# Shaping a nanobody against a fatty-acid binding protein

A tryptophan, ringed by side chains of the starting nanobody, marks this site on a cytosolic fatty-acid binding protein from Percomorphaceae fish. Every complex here is a computer model, and every outcome is predicted rather than measured.

Target: MAFAGKYQLETQTNYEEFLEAIGLQTAKTEHKVVTEVVQDGDNFTWTQSIPGWSWTTSFTLNKECEMESMKGEKFKGTATIDNEKLSLKFPEYFFTAEIVNDKLEMTCVTPGENSVTFKRVSGRI

Starting nanobody: QLQLVESGGGLVQAGGSMRLSCAASRNIGYLTVGWHRQAPGKQRELVAKISGGSTSYADSVKGRFTISRDNTKNTVYLQMNSLKVEDTAVYYCAANISQFFGPYWGQGTQVTVSS

Here is the predicted structure of the unmutated complex.
Amino acid sequence: MAFAGKYQLETQTNYEEFLEAIGLQTAKTEHKVVTEVVQDGDNFTWTQSIPGWSWTTSFTLNKECEMESMKGEKFKGTATIDNEKLSLKFPEYFFTAEIVNDKLEMTCVTPGENSVTFKRVSGRI
Amino acid sequence: QLQLVESGGGLVQAGGSMRLSCAASRNIGYLTVGWHRQAPGKQRELVAKISGGSTSYADSVKGRFTISRDNTKNTVYLQMNSLKVEDTAVYYCAANISQFFGPYWGQGTQVTVSS
């Protein structure tokens, strides 16, 4: 229930650096990205959208689900919540999400010595 | 590794036609793929998208532009007819491959429509 709601992008850091670190081409950030989370017990539906375009992923906490990385690699991942922080290990980065001061804070951290941390903060709307 | 490479842009006179290609390095037929454009000084706008068997278009291009997909070639096309000077922009291919942040973009191809 803590994550349920609709959020609009306010700030983010290191997005272009993060894309480069995981081997993707860079592009300018969409300032109007909206994130909607529907939570029904352990079942999540996570939707991100821009005008005219949306994409949705569903997963269940503590259950292995088929997912796809940003580079298009299919993998099986398990999302967990510990201390109100959702986490999921992708092949290219470690993802976390939490609610801080009624805002959705998402991070992606790349592995290794030259780690890049991408952070996106979205305000409830 | 997914790469999206746009091609087919260039200079064309108003009233003319042009076809853009977005070649993917692997199968993207299960993804929503879209063409966006960004004119100088403007924000990037969705022009057309294809998801499964469904297509949609911005009002400004309906009846003139057609998006299509050839999954055997991992390629999405944008056929642009009856081009107008206001269609001048960089055109970007995008695919939604991430659960948790915005779509993956190609690098863009310039379309210039002269009067």

That tryptophan is target W53. Residues not labelled as the target's belong to the binder, which is numbered sequentially. Each mutant is built on and compared with the reference, the best design so far.

## The loops facing target W53 and M70

K49 in CDR2 hydrogen-bonds to target G52's backbone, and I97 in CDR3 rests on target M70. Is predicted binding preserved, improved, or reduced following K49L/I97Q?

Result: Reduced. No reliable bound arrangement emerges, and either substitution could be responsible.

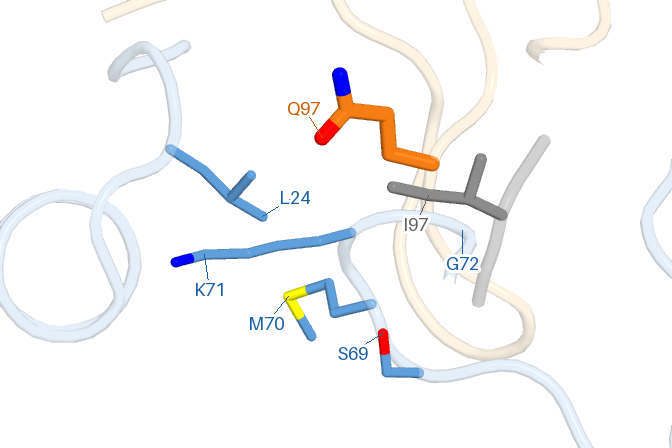
I97Q near target M70 and K71, with the old side chain gray, the new one orange and target residues blue. The close-ups each come from a single predicted structure, whose polar contacts are dashed; the discussion ignores those that don't recur across predictions.

I97E alone changes that contact with target M70: keep or toss?

Result: Toss; predicted binding worsens sharply. The binder's placement is uncertain, but a charge probably suits this nonpolar contact poorly.

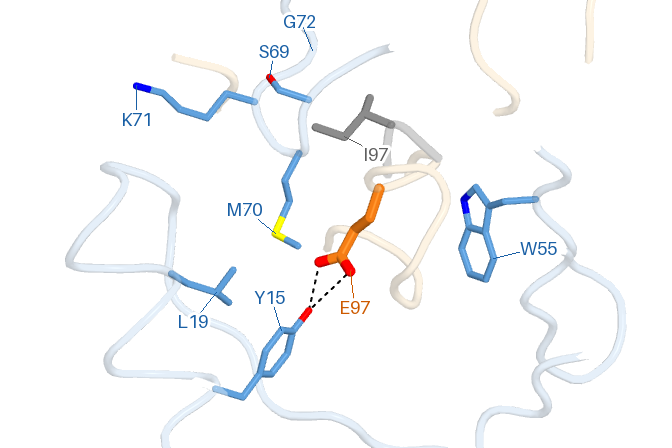
I97E near target L19, W55 and M70.

In CDR3, N96 touches target W53 and W55, and Q99 touches target T57. Would N96L/Q99K help or hurt the modelled interaction?

Result: Help, and both substitutions enter the reference. L96 meets the same tryptophans, K99 makes a backbone hydrogen bond to target W55, and F100 gains contact with target T57. Leucine may suit the aromatic rings better, though neither substitution is tested alone.

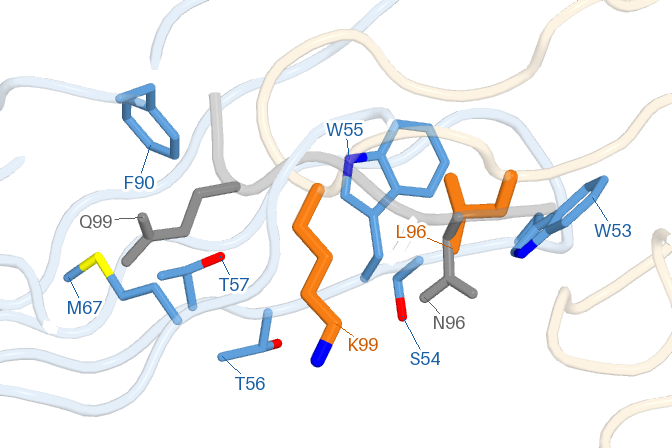
N96L/Q99K near target W53, W55 and T57.

In CDR1, T32 touches target W53, while L31, like G53 in CDR2, has no steady partner. Does L31Y/T32E/G53D preserve, improve, or reduce predicted binding?

Result: Improved, and all three carry forward. Y31 hydrogen-bonds to target M70's backbone and E32 to target W53, while D53 stays free. L2 also pairs its backbone with target Q25's. The added bonds may explain the gain, but individual credit is unclear.

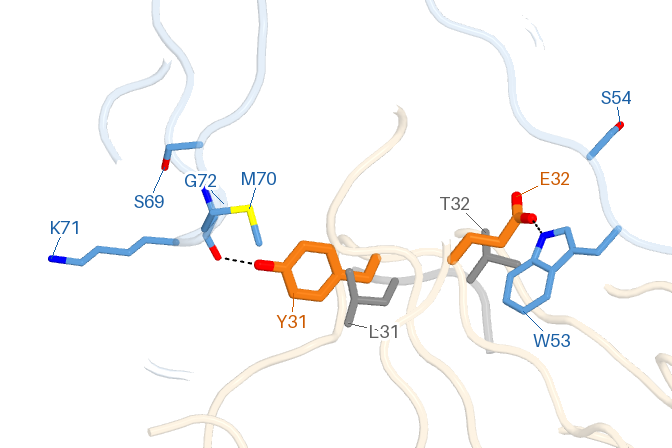
L31Y/T32E near target W53 and M70.

I97 now lies against target L24 and M70. I97L: keep or toss?

Result: Keep; predicted binding improves greatly, making this the reference. L97 shifts to target K71, while R26 and S98 hydrogen-bond to the backbones of target K71 and E68, respectively. L2, Q3 and Y30 lose hydrogen bonds. Leucine's different branching may let the loop settle better.

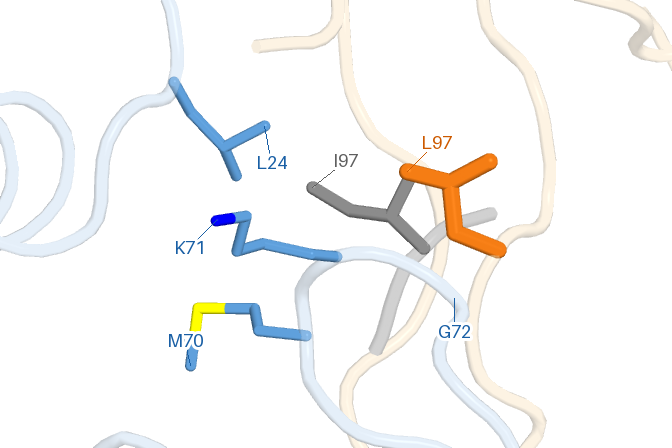
I97L near target L24, M70 and K71.

## CDR3 and its CDR1 neighbours

L96 touches target W53 and W55, and F101 occupies a pocket of target M70, F90, Y93, F95 and C108. Would L96V/F101I help or hurt predicted binding?

Result: Neither, really, so the reference stays. V96 retains both tryptophans, while I101 trades target F90 and F95 for target F18 and F118. Both positions seem to accept other hydrophobic shapes.

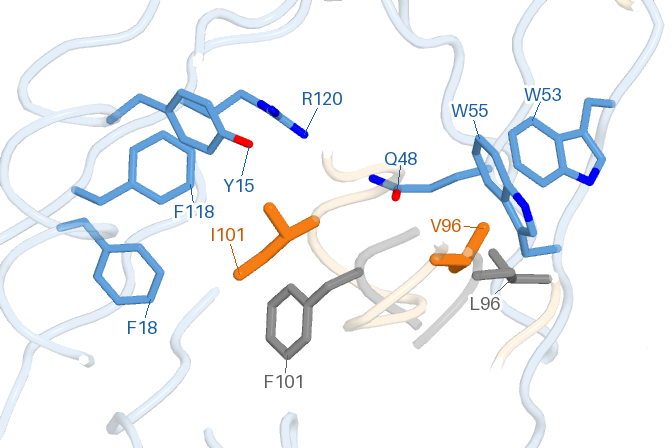
L96V/F101I near target F18, W53, W55 and F118.

E32 hydrogen-bonds to target W53, and S98 to target E68's backbone. Is predicted binding preserved, improved, or reduced following E32D/S98I?

Result: Greatly reduced. D32 only grazes target W53, and I98 brushes a nonpolar patch around target L24. Aspartate may be too short, and isoleucine lacks serine's hydroxyl; either could matter.

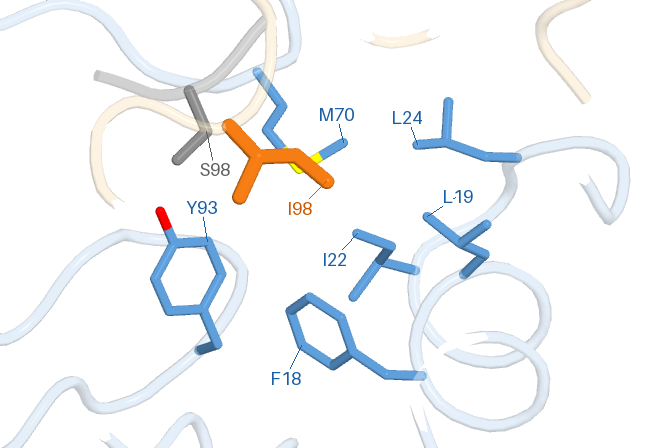
S98I near target F18, L24 and M70, with the old binder laid onto the new pose.

R26 hydrogen-bonds to target K71's backbone, L97 leans on that lysine, and K99's backbone bonds to target T57 and E68. R26E/L97H/K99G: keep or toss?

Result: Toss; predicted binding is far worse, with no dependable complex. Charge reversal, lost packing or a more flexible loop could each contribute.

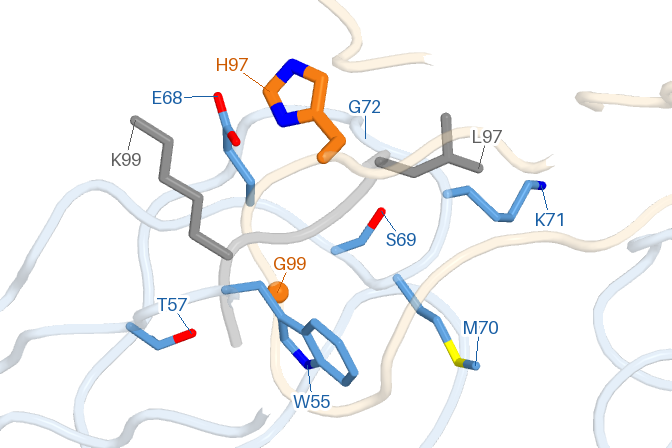
L97H/K99G near target T57, E68 and K71.

P103 sits against target W53 and W55. Would P103I help or hurt the modelled interaction?

Result: Hurt, badly. The binder finds no convincing position. Proline probably both fits against the rings and holds CDR3 in shape.

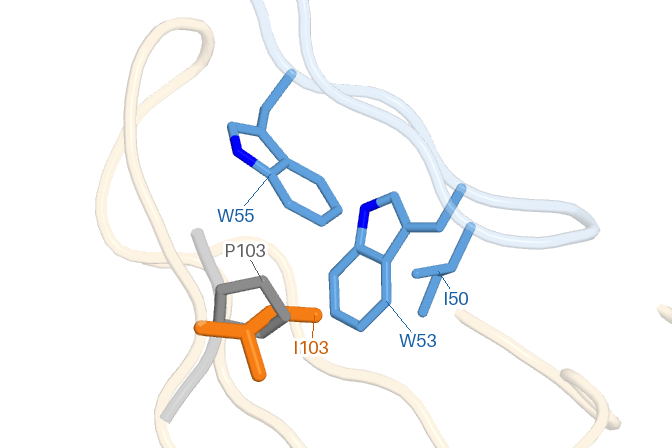
P103I near target W53 and W55, laid onto the reference pose.

E32 bonds to target W53, and K99's backbone to target T57 and E68. Does E32I/K99Q preserve, improve, or reduce predicted binding?

Result: Greatly reduced, with no trustworthy contacts to inspect. Losing glutamate's hydrogen bond is one possible cause, but the return to Q99 may also cost.

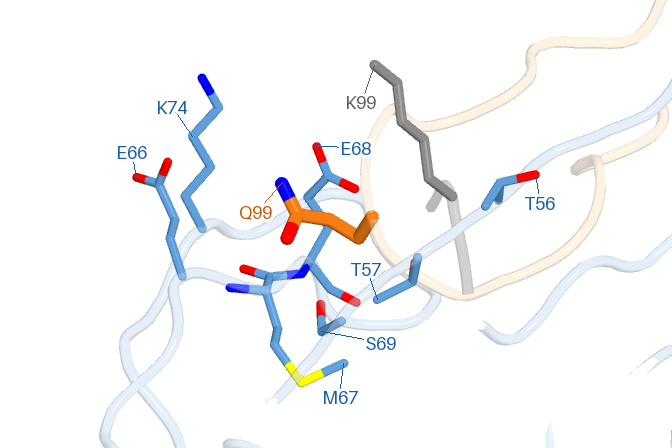
K99Q near target T57 and E68, laid onto the reference pose.

S98N replaces the serine bonded to target E68's backbone: keep or toss?

Result: Toss; predicted binding worsens. N98 bonds to target M70's backbone instead, and K99 and F100 lose their backbone bonds to target T57. The larger side chain seems to nudge the loop off that strand.

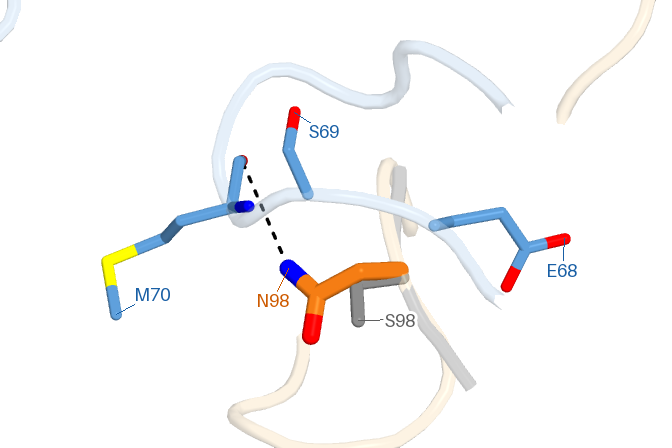
S98N near target E68, S69 and M70.

## The aromatic pocket and the tryptophan pair

F101 sits among target M70, F90, Y93, F95 and C108. Would F101W help or hurt predicted binding?

Result: Neither, really, and F101 stays. W101 keeps those partners, reaches target M106 and hydrogen-bonds to target Y93. The pocket appears roomy, but the extra contacts bring no clear gain.

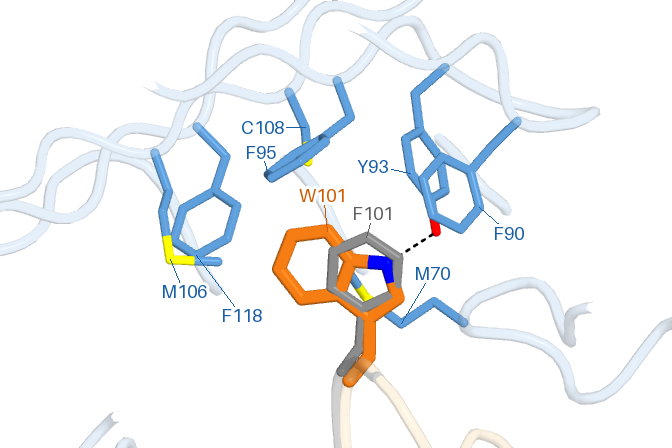
F101W near target F90, Y93 and M106.

A94, at the base of CDR3, touches target W53. Is predicted binding preserved, improved, or reduced following A94L?

Result: Greatly reduced. L94 still meets the tryptophan, but P103 loses it, and the backbone bonds to target T57 disappear. Extra bulk probably displaces the loop.

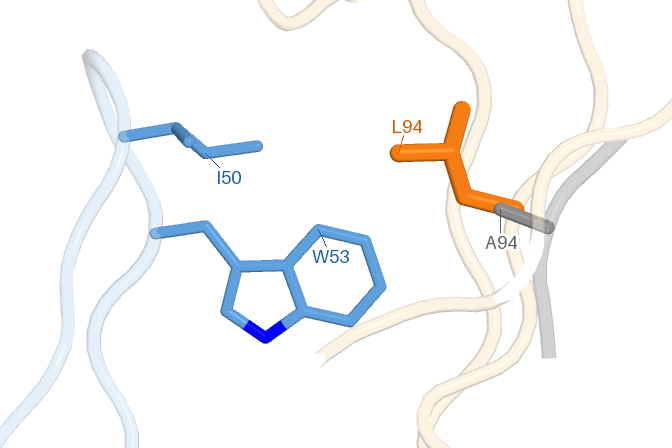
A94L near target I50 and W53.

F101 fills the aromatic pocket, and P103 rests on target W53 and W55. F101V/P103W: keep or toss?

Result: Toss; predicted binding falls steeply, and the arrangement is unresolved. Given P103I and the tolerance at position 101, losing proline is the likelier cause.

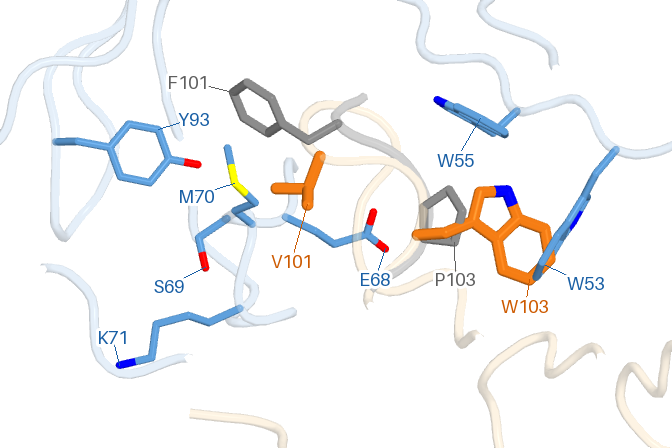
F101V/P103W near target W53, W55 and Y93, laid onto the reference pose.

E32 bonds to target W53, S98 bonds to target E68, and P103 touches the target's tryptophan pair. Would E32I/S98A/P103S help or hurt the modelled interaction?

Result: Hurt, severely. The binder docks differently, with I32 on the tryptophans, A98 on target M70 and S103 scarcely engaged. Lost hydrogen bonds and a looser loop may both contribute.

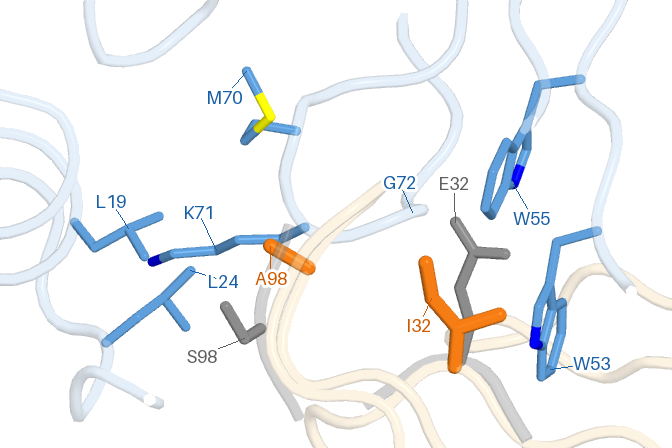
E32I/S98A near target W53, W55 and M70, with the old binder laid onto the new pose.

L97 touches target K71, K99's backbone bonds to target T57 and E68, and F100 nestles among target W46, T57, M67, F90 and F95. Does L97F/K99P/F100W preserve, improve, or reduce predicted binding?

Result: Greatly reduced, without a credible complex. Proline cannot donate a backbone hydrogen bond, and the larger rings may crowd their sites.

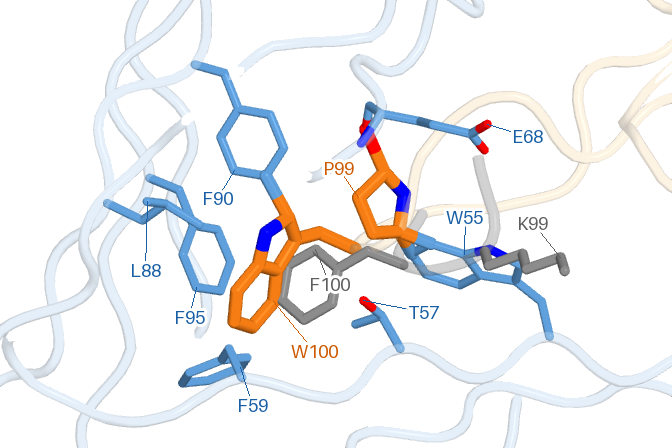
K99P/F100W near target T57, F90 and F95.

L97T/F100L alters the same contacts with target K71 and the pocket around target W46: keep or toss?

Result: Toss; predicted binding is much worse. L100 keeps most pocket partners, but T97 only skims the target, and S98 and K99 lose their hydrogen bonds. A loosened loop may be the cause, through either substitution.

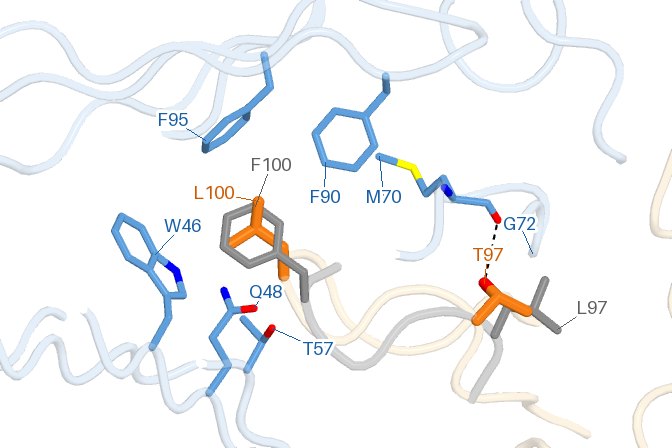
L97T/F100L near target W46, M70 and F90.

With E32 bonded to target W53 and F100 in its pocket, would E32V/F100L help or hurt predicted binding?

Result: Hurt, heavily. No clear placement emerges. A lost hydrogen bond and poorer pocket filling are both plausible reasons.

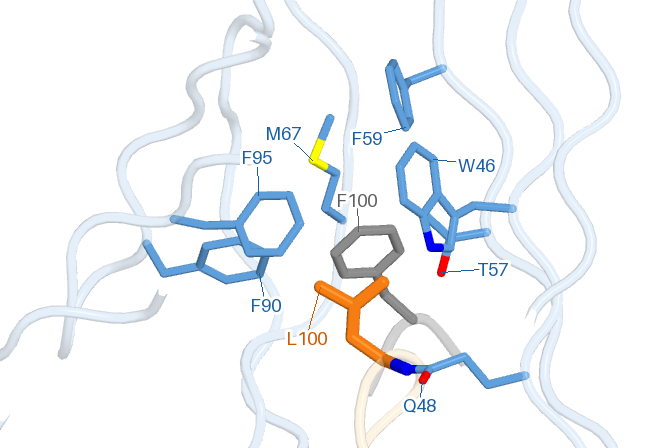
F100L near target W46, F90 and F95.

## The rim at target L24 and Q25

Y104 in CDR3 lies on target L24 and Q25, hydrogen-bonding to the latter's backbone. Is predicted binding preserved, improved, or reduced following Y104V?

Result: Preserved, and the reference stays. V104 retains target L24, while L4 gains a backbone bond to target Q25, perhaps compensating.

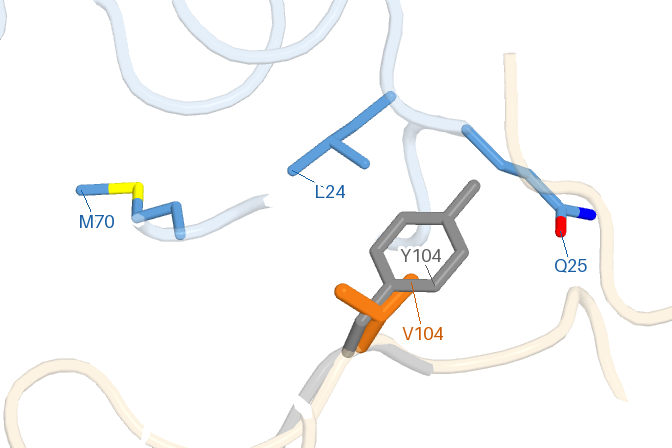
Y104V near target L24 and Q25.

## The whole interface

The best design carries L31Y/T32E/G53D/N96L/I97L/Q99K. It is predicted to bind far better than the start, with a confidently modelled interface.

Final nanobody: QLQLVESGGGLVQAGGSMRLSCAASRNIGYYEVGWHRQAPGKQRELVAKISGDSTSYADSVKGRFTISRDNTKNTVYLQMNSLKVEDTAVYYCAALLSKFFGPYWGQGTQVTVSS

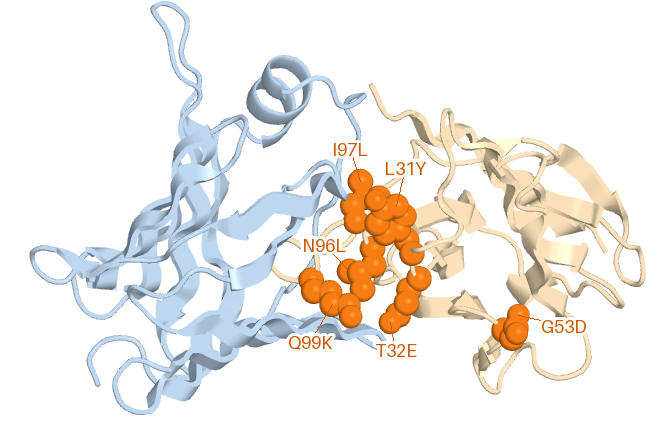
The final complex, with the target pale blue, the binder pale orange and substituted side chains as orange spheres.

The predictions favor an interface carried by CDR3. Around target W53 and W55, they prefer small A94, a hydrophobic residue at 96 and proline at 103, supported by hydrogen-bonding E32, whose contribution is never isolated. Along target T57 and E68 to K71, they favor leucine at 97, serine at 98 and intact backbone bonds from 99 and 100.

In the aromatic pocket, phenylalanine is the safest choice at 100, although it is only ever replaced alongside other residues. Position 101 accepts other sizeable hydrophobic side chains, and 104 tolerates valine. The predictions argue against bulk at 94, negative charge at 97, larger side chains at 98 and replacing P103.